Client: The target is a cupredoxin from Polyporaceae, possibly just one domain of it: MLGMRVAAAFSTLASAAVAIAQSNTIINVGEISGEPTFWFDPPHVKVTEVNSTVTFVFRKPGNHTVAQSSYAKPCEPLDGGFNSGFFFVDSSSGTGTWNLTITDVNTPIWFYCAQQISEVHCELGMVGVINPPATGDAFDQFVYRANAATTVVYPSTALTGIGAFATAAVGPQ

My starting design is an antibody Fv: VH: QVQLQETGGGLVQPGASMKLSCKASGFSFEHVFIYWVRQRPGQGLEWVAWIYPKIDSMDYNDKVKGRATITRDTSSNTAYLQMSSLTSEDTAVYYCARLHRMDLYWGQGTTVTVSS VL: DIVLTQTPLTLPVSPGQRATISCRASQSLLYDGDNYLQWYQQKPGQPPKLLVYWASKLQSGVPARFSGSGSGTDFTLTIHPVEPEDFATYFCQQEFTPNVTFGGGTKLEIK

A model of the two together, with the target as the first chain:
């Protein structure tokens, strides 16, 4: 995909300004490779341009959220963090979506599923990150911390988080 | 009821290979870190390898890199440790363990003896 | 890998006395208010048993005579009073990263 600095080379060679396209990245909720499971797919993504979007898609059976956490406490809400709300998918439901606009592309945005009825999704590794740190295995360490968590907290729905916001809670596509 | 059962230990000649199995039940095998940890006679504990089965992510202790392979079969909830070029330094009890809430839950271990 | 150094290697004590075991980490295990250091007890022929997690939190079912303290790089397990069933080997263990490591162990022996 050449929507970034390569595209800018075509448009403004005579100017110091480079027009870089905003992007939309899809994260599937509650599946991996099309199979229902307690996971985000992909679980980590890179977003380089401010006001790009991440769209969370809820299409496999389950009941999930996307809530913001800190790196240190994967299964607890970040103070001032976002939460999409729960979206329940069953055999008769349509697809749900939640659109998150990224406003800080320089700080990692960590997130988790807060579902803990029947299974504790976060402790099973249902976590993710937007713009993981460049150092090594940061996502694997985040999953490890989630596995080790002793507390999982349901936050209230919140559309504005740290470094990102949504204009609506999760809902039908 | 969480259970981890190691098998595959026994007497092995130097230079040979071994394959250990860890059969798991009572927890979500795919979604937890599974470890192999060994203990040489009269010695401390030493991690050998870990695997996170959901995404087949793994790492190895530097002492065994290049001759150890950790794998999983999610259909049978089983983790495996295969090691080659065994020496007397590999004689140990090999424990399988899984991480849950800061607790490594340990199996009973399987003993590997590399006779010289 | 994070190196954990335990002292002493062997600790002779009499029942009823206080036992103090130290563990030093090669880097800080403190992150966001939590110390990622555990203490395990191991008796011959048995797998290790968790006593203390996050430096100072007592695992369920472990007697109150066990306690953990310390922060950053320096940690202590205290047993007071020592009971006859406490003669065993004790390990510190870190979970700061998935590449867990263990201290060399301290054998608590009857004096």
């Amino acid at each position: 995909m050449l929507g970034m600095r390569v595209a800018a080379a075509f448009s403004t060679l005579a100017s110091a300004a480079v027009a870089i396209a905003q992007s939309n990245t899809i994260i599937n909720v509650g599946e991996i490779s099309g199979e229902p499971t307690f996971w985000f797919d992909p679980p980590h993504v890179k977003v380089t341009e401010v006001n790009s979007t991440v769209t969370f898609v809820f299409r496999k059976p389950g009941n999930h959220t996307v809530a913001q956490s800190s790196y240190a406490k994967p299964c607890e809400p970040l103070d001032g963090g976002f939460n999409s709300g729960f979206f329940f998918v069953d055999s008769s439901s349509g697809t749900g979506t939640w659109n998150l606009t990224i406003t800080d592309v320089n700080t990692p945005i960590w997130f988790y599923c807060a579902q803990q009825i029947s299974e504790v999704h976060c402790e099973l590794g249902m976590v993710g990150v937007i713009n993981p740190p460049a150092t090594g295995d940061a996502f694997d360490q985040f999953v490890y911390r989630a596995n080790a968590a002793t507390t999982v907290v349901y936050p209230s729905t919140a559309l504005t988080g740290i470094g990102a916001f949504a204009t609506a809670a999760v809902g039908p596509q | 009821q969480v259970q981890l059962q190691e098998t595959g230990g026994g007497l092995v000649q130097p230079g040979a290979s071994m394959k250990l199995s860890c059969k798991a039940s009572g927890f979500s095998f795919e979604h937890v870190f599974i470890y192999w940890v060994r203990q040489r006679p009269g010695q401390g504990l030493e991690w050998v390898a870990w695997i996170y089965p959901k995404i087949d992510s793994m790492d190895y202790n530097d002492k065994v890199k290049g001759r150890a392979t950790i794998t999983r079969d999610t259909s049978s909830n089983t983790a495996y440790l295969q090691m080659s070029s065994l020496t007397s330094e590999d004689t140990a009890v090999y424990y399988c363990a899984r991480l849950h809430r800061m607790d490594l839950y340990w199996g009973q271990g399987t003993t590997v003896t590399v006779s010289s | 890998d994070i190196v954990l150094t335990q002292t002493p290697l062997t600790l002779p004590v009499s029942p009823g006395q206080r036992a103090t075991i130290s563990c030093r980490a090669s880097q800080s295990l403190l992150y966001d208010g939590d110390n990622y250091l555990q203490w395990y007890q191991q008796k011959p022929g048995q797998p290790p048993k968790l006593l203390v997690y996050w430096a100072s939190k007592l695992q369920s079912g472990v007697p109150a005579r066990f306690s953990g303290s310390g922060s950053g790089t320096d940690f202590t397990l205290t047993i007071h009073p020592v009971e006859p069933e406490d003669f065993a080997t004790y390990f510190c263990q870190q979970e700061f990263t998935p590449n867990v490591t263990f201290g060399g162990g301290t054998k608590l022996e009857i004096k």

Where do they meet?

Consultant: Numbering sequentially along each chain, I mark heavy and light residues H: and L: and leave the target's bare. The heavy chain covers T37, F38 and W39, helical E123 and L124, and a helical stretch from D140 to A148. The light chain shares that stretch and reaches loop residues A72 and K73. All structures and binding effects here come from a computer model, not from measurement.

Client: What does the first step, H:S57Q/H:M102Q, do?

Consultant: It is predicted to be very harmful. In the parent sequence, the best design so far, H:S57 in CDR-H2 hydrogen-bonds to D140 and H:M102 in CDR-H3 rests against A148. The variant has no reliable pose, so its contacts cannot tell us which edit is responsible.

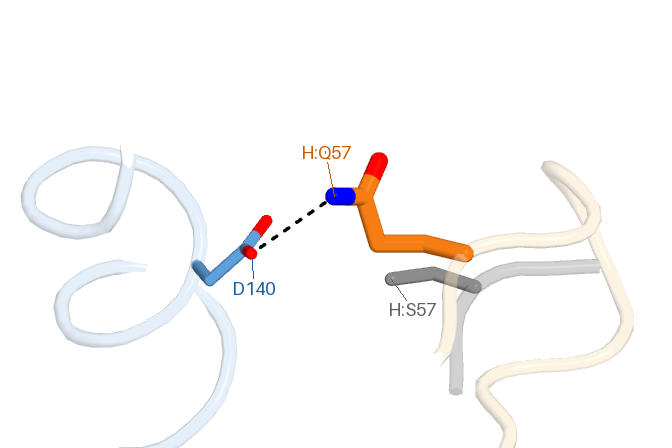
H:S57Q near target D140, with the old side chain gray, the new one orange and target residues blue. Throughout, dashed lines are the polar contacts of just the one model drawn; some don't hold up in repeat predictions, and the text doesn't count them.

Client: What about H:K54Q in CDR-H2?

Consultant: It ranks about level, and the parent sequence stays. Glutamine keeps lysine's hydrogen bond to T37 and its packing on W39, giving up only the packing on T37. A neutral polar group seems adequate in this setting.

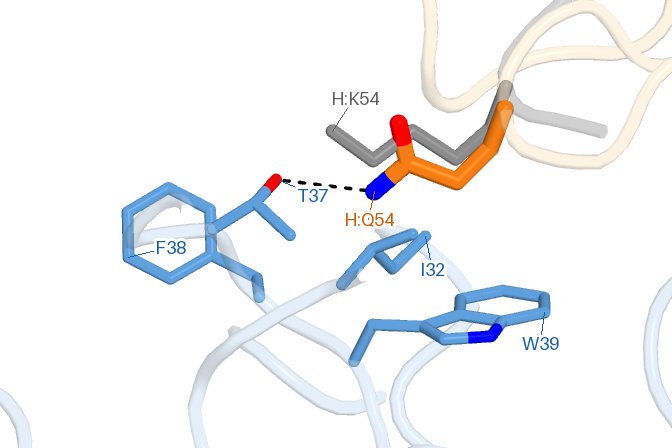
H:K54Q with target I32, T37, F38 and W39.

Client: And H:V32H in CDR-H1?

Consultant: The calculation is indifferent, so valine remains. It only grazes N147, and histidine only grazes N147 and L124, probably too lightly to matter.

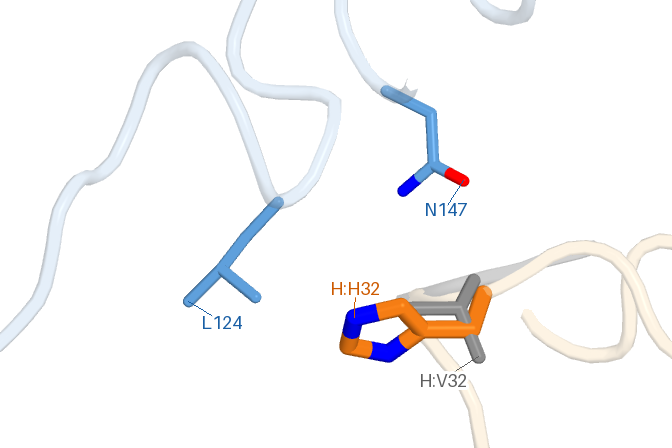
H:V32H with target L124 and N147.

Client: What happens with H:M102Q alone?

Consultant: It outperforms in silico and is carried forward. Methionine's packing on A148 gives way to faint contact with A148, A149 and T150. An amide may suit this polar end of the helix, though such light contacts hardly explain the gain. The result points to H:S57Q as the likely problem in the first step, perhaps because glutamine is too long beside D140.

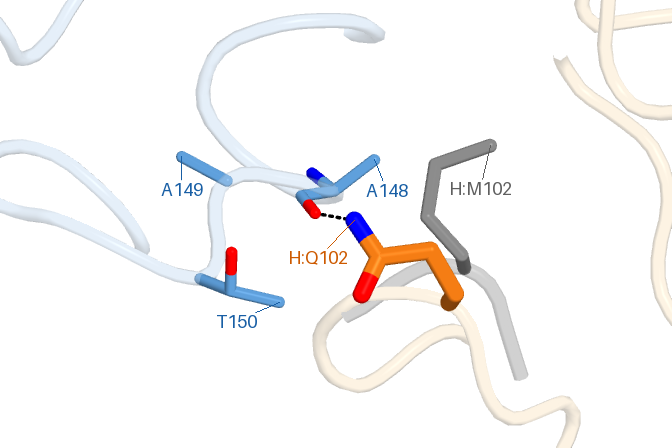
H:M102Q with target A148, A149 and T150.

Client: How does H:S28G/H:Y52A fare?

Consultant: The calculation strongly disfavors it, and we drop it. H:S28 in CDR-H1 only brushes L124, whereas H:Y52 in CDR-H2 lies against W39 and V143 and hydrogen-bonds to the L124 backbone. No dependable pose emerges. I suspect the loss of that ring, but glycine could also loosen its loop.

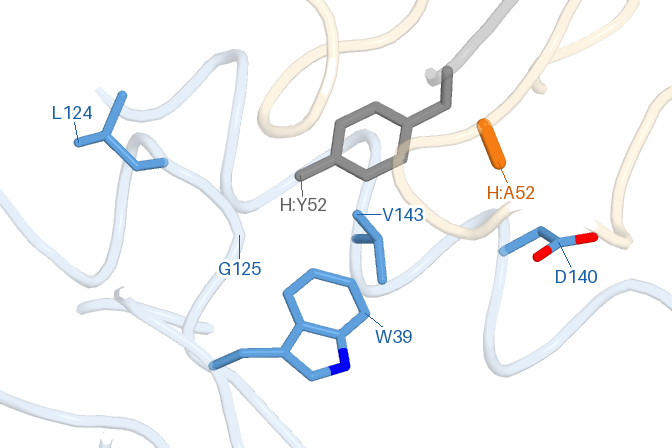
H:Y52A with target W39, L124, G125, D140 and V143.

Client: Suppose we apply H:K54Q to the current parent sequence?

Consultant: This time it ranks worse, so lysine stays. Both residues pack on W39, but glutamine now lacks the hydrogen bond to T37. It kept that bond when the edit was neutral, which suggests the bond matters and glutamine makes it less reliably.

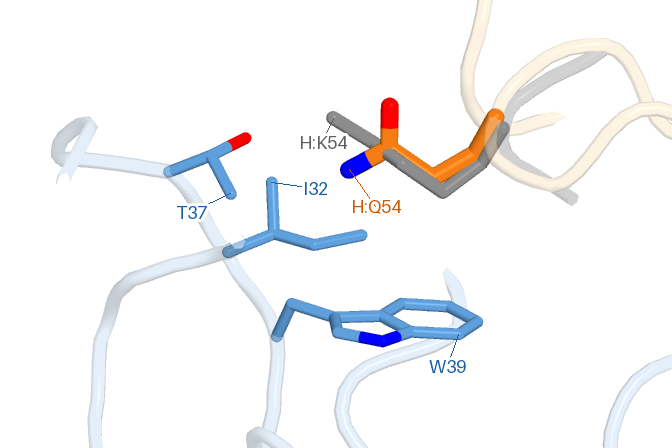
H:K54Q with target I32, T37 and W39.

Client: What comes of H:Y52F/H:R101Q?

Consultant: The pair is predicted to bind more tightly and enters the parent sequence. Phenylalanine keeps the ring against W39 and V143 while losing the hydroxyl's bond to L124, so that bond looks dispensable. In CDR-H3, H:R101 has by now lost its starting salt bridge with E123 and only skims A148 to T150, whereas glutamine settles against T150. L:E95 also gains packing on Y144. Neither edit can take sole credit.

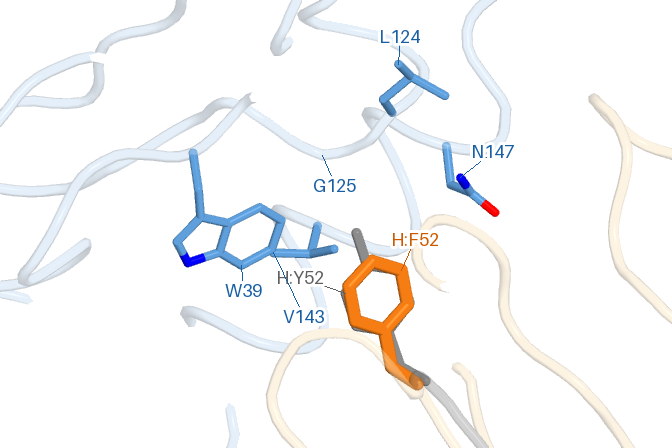
H:Y52F with target W39, L124, G125, V143 and N147.

Client: And H:F33I/L:P98L?

Consultant: That ranks far worse and is discarded. H:F33 in CDR-H1 spans V143, Y144 and N147, and L:P98 in CDR-L3 also presses on Y144. The variant cannot be placed with confidence. Exchanging two rings for branched side chains may spoil the fit around Y144, though either edit could be enough.

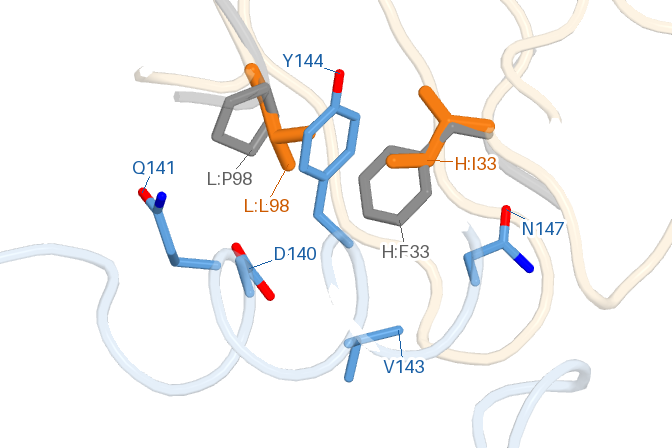
L:P98L and H:F33I, laid onto the earlier design's pose, with target D140, Q141, V143, Y144 and N147.

Client: How about H:F52L/L:P98F?

Consultant: It underperforms in silico, so we keep neither edit. Leucine holds V143 but loses W39. The new light-chain phenylalanine extends beyond Y144 to D137, D140 and Q141, bonding to Q141 through its backbone. Nearby contacts shift both ways, with L:F96 losing its own bond to Q141. The missing ring against W39 may be the cost, or a bulky hydrophobic group beside two aspartates.

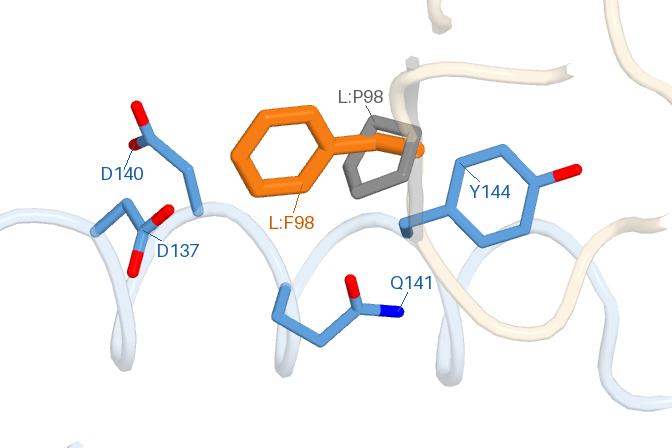
L:P98F with target D137, D140, Q141 and Y144.

Client: What does L:Y31D do in CDR-L1?

Consultant: It is predicted to be helpful, and we adopt it. Tyrosine lies across Y71, A72 and R145. Aspartate gives up the first two but forms a salt bridge with R145. Matching that positive charge appears to be worth more than the ring's broader coverage.

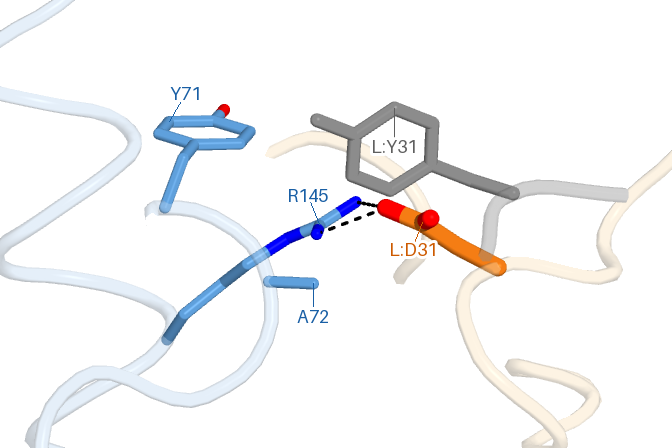
L:Y31D with target Y71, A72 and R145.

Client: And H:H31W/L:T97M?

Consultant: The ranking hardly moves, and neither edit is kept. In CDR-H1, tryptophan retains histidine's packing on F38, W39 and L124 and the backbone bond to N147, but loses the hydrogen bond to the L124 backbone. In CDR-L3, methionine is as marginal to Q141 and Y144 as threonine. Extra bulk seems to buy nothing overall.

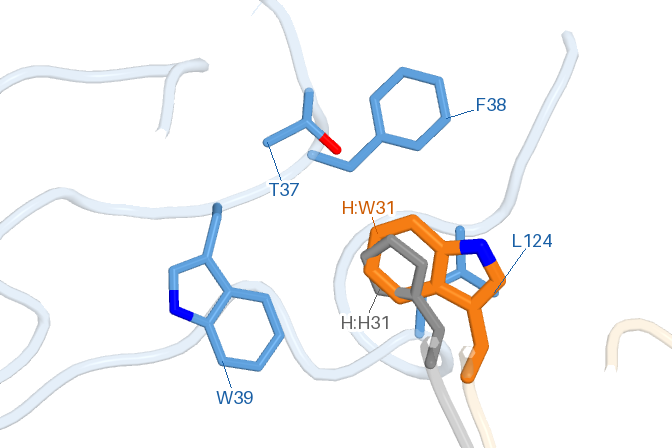
H:H31W with target T37, F38, W39 and L124.

Client: What about H:S28N/H:Y35R, both in CDR-H1?

Consultant: They are predicted to be harmless but bring no gain, so the parent sequence stands. Asparagine packs on L124, which serine only brushes, while arginine, like tyrosine, scarcely reaches Y144. Both positions look peripheral here.

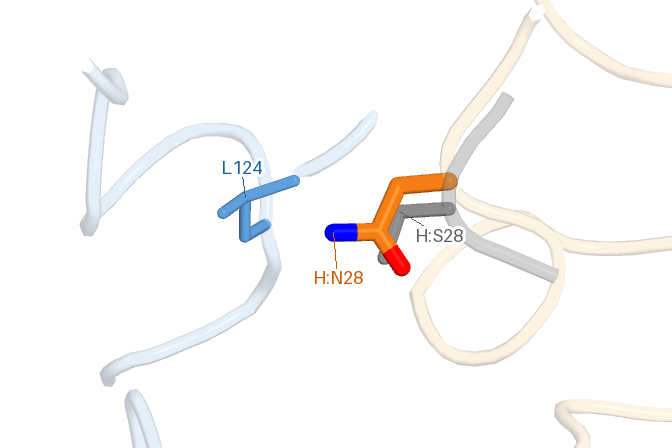
H:S28N with target L124.

Client: How does H:H100G in CDR-H3 turn out?

Consultant: It is favored by the calculation and carried forward. Histidine has no consistent contact with the target, while glycine's backbone hydrogen-bonds to Y144 and to the backbone of A148. Its neighbors H:Q101 and H:Q102 gain packing on N147 and T150 respectively, and H:Y35 replaces H:L99 against Y144. Removing the side chain plausibly lets the loop settle closer to the helix.

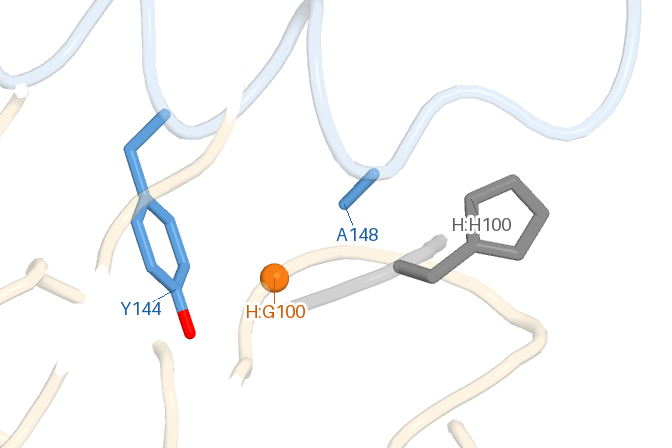
H:H100G, with the old binder laid onto the new pose, beside target Y144 and A148.

Client: And H:V32H/L:E95M?

Consultant: Together they rank better and join the parent sequence. H:H32 again only grazes L124 and N147. In CDR-L3, glutamate's packing and side-chain hydrogen bond on Y144 give way to a bond from methionine's backbone. H:L99 returns to Y144 in place of H:Y35, and H:F33 gains a backbone bond to N147, amid other shifts. Shedding a charge beside Y144 may help, especially as H:V32H alone was neutral, but that was on a different parent sequence.

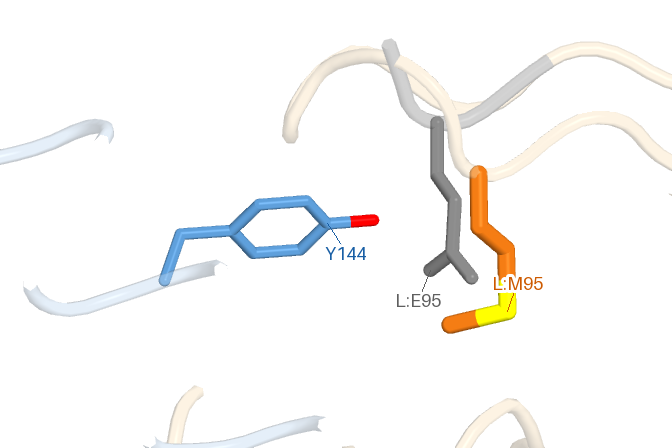
L:E95M with target Y144.

Client: What if we then make L:M95L?

Consultant: Predicted binding is essentially unchanged, and methionine stays. Leucine makes the same backbone bond to Y144, so either nonpolar side chain seems to serve. Elsewhere H:Q101 loses its bond to the A149 backbone, with no evident net cost.

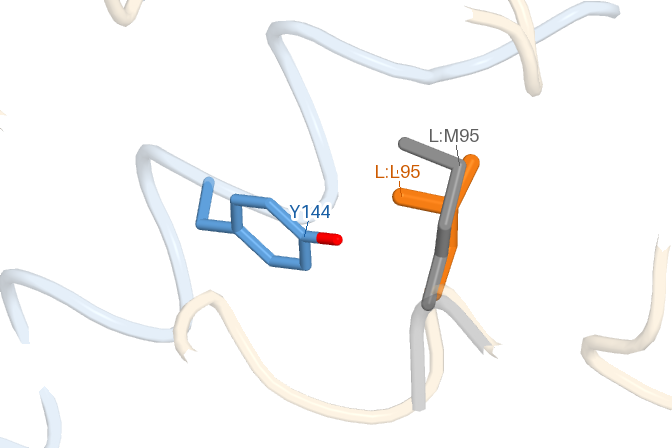
L:M95L with target Y144.

Client: And L:V100M, also in CDR-L3?

Consultant: It ties in silico and is not adopted. Both side chains sit at the fringe of Y144. L:Y36 gains contacts with A72 and R145, while H:Q101 loses packing on E123 and A149 and L:W54 loses a bond to T150. These shifts may cancel.

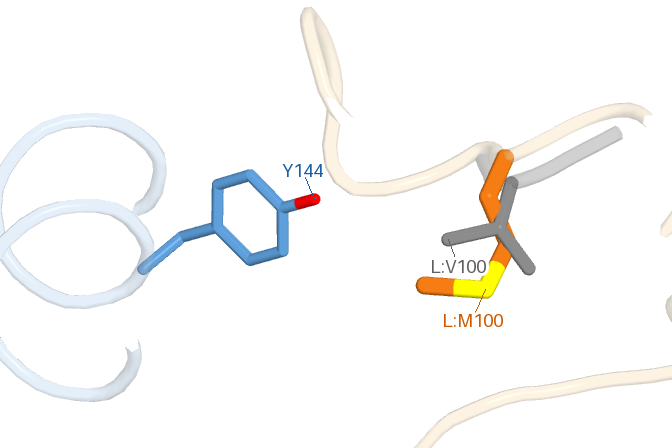
L:V100M with target Y144.

Client: What does H:Q101R do?

Consultant: It ranks about the same, so glutamine remains. Glutamine hydrogen-bonds to E123 and the A149 backbone. Arginine forms a salt bridge with E123 but lets go of A149, and both pack on E123 and T150. It looks like an even trade.

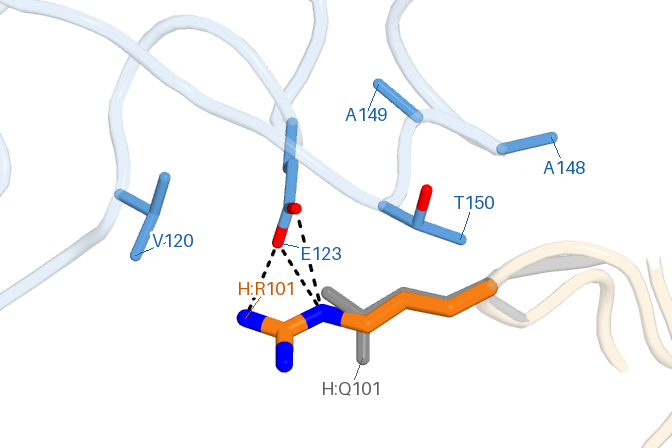
H:Q101R with target V120, E123, A148, A149 and T150.

Client: Which design is best overall?

Consultant: The one carrying H:V32H/H:Y52F/H:H100G/H:R101Q/H:M102Q/L:Y31D/L:E95M. It ranks far better than the start, with a confidently modelled interface.

Its sequence is: VH: QVQLQETGGGLVQPGASMKLSCKASGFSFEHHFIYWVRQRPGQGLEWVAWIFPKIDSMDYNDKVKGRATITRDTSSNTAYLQMSSLTSEDTAVYYCARLGQQDLYWGQGTTVTVSS VL: DIVLTQTPLTLPVSPGQRATISCRASQSLLDDGDNYLQWYQQKPGQPPKLLVYWASKLQSGVPARFSGSGSGTDFTLTIHPVEPEDFATYFCQQMFTPNVTFGGGTKLEIK

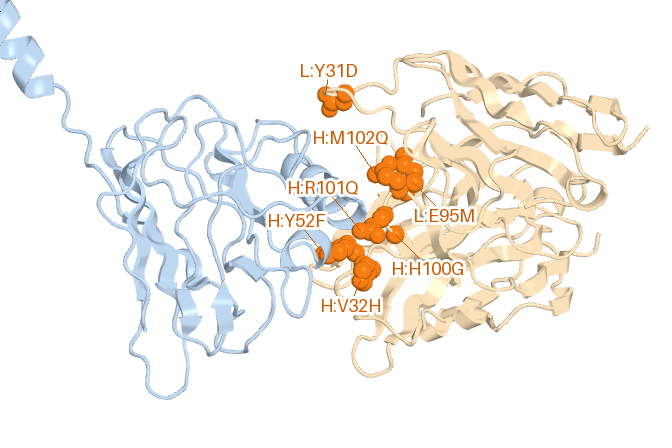
The whole final complex, with the target pale blue, the binder pale orange and side chains that differ from the start as orange spheres.

Client: So what does this target want from a binder?

Consultant: The predictions favor rings against its hydrophobic patches: H:F52 on W39 and V143, H:F33 along V143, Y144 and N147, and H:H31 by F38 and L124. Around Y144 they favor L:P98 and a nonpolar residue at light position 95, though those preferences rest largely on paired edits.

At the edges they favor matched polar groups: L:D31 for R145, L:D32 for K73, H:K54 for T37 and the small H:S57 for D140. In CDR-H3, glycine at 100 and glutamine at 102 suit the end of the helix, and either glutamine or arginine at 101 can meet E123.

Avoid removing the aromatic rings at heavy 33 and 52, lengthening H:S57 or replacing L:P98, since every variant that does so ranks worse, albeit always alongside a second edit. Larger side chains at the fringe bring no predicted gain on their own.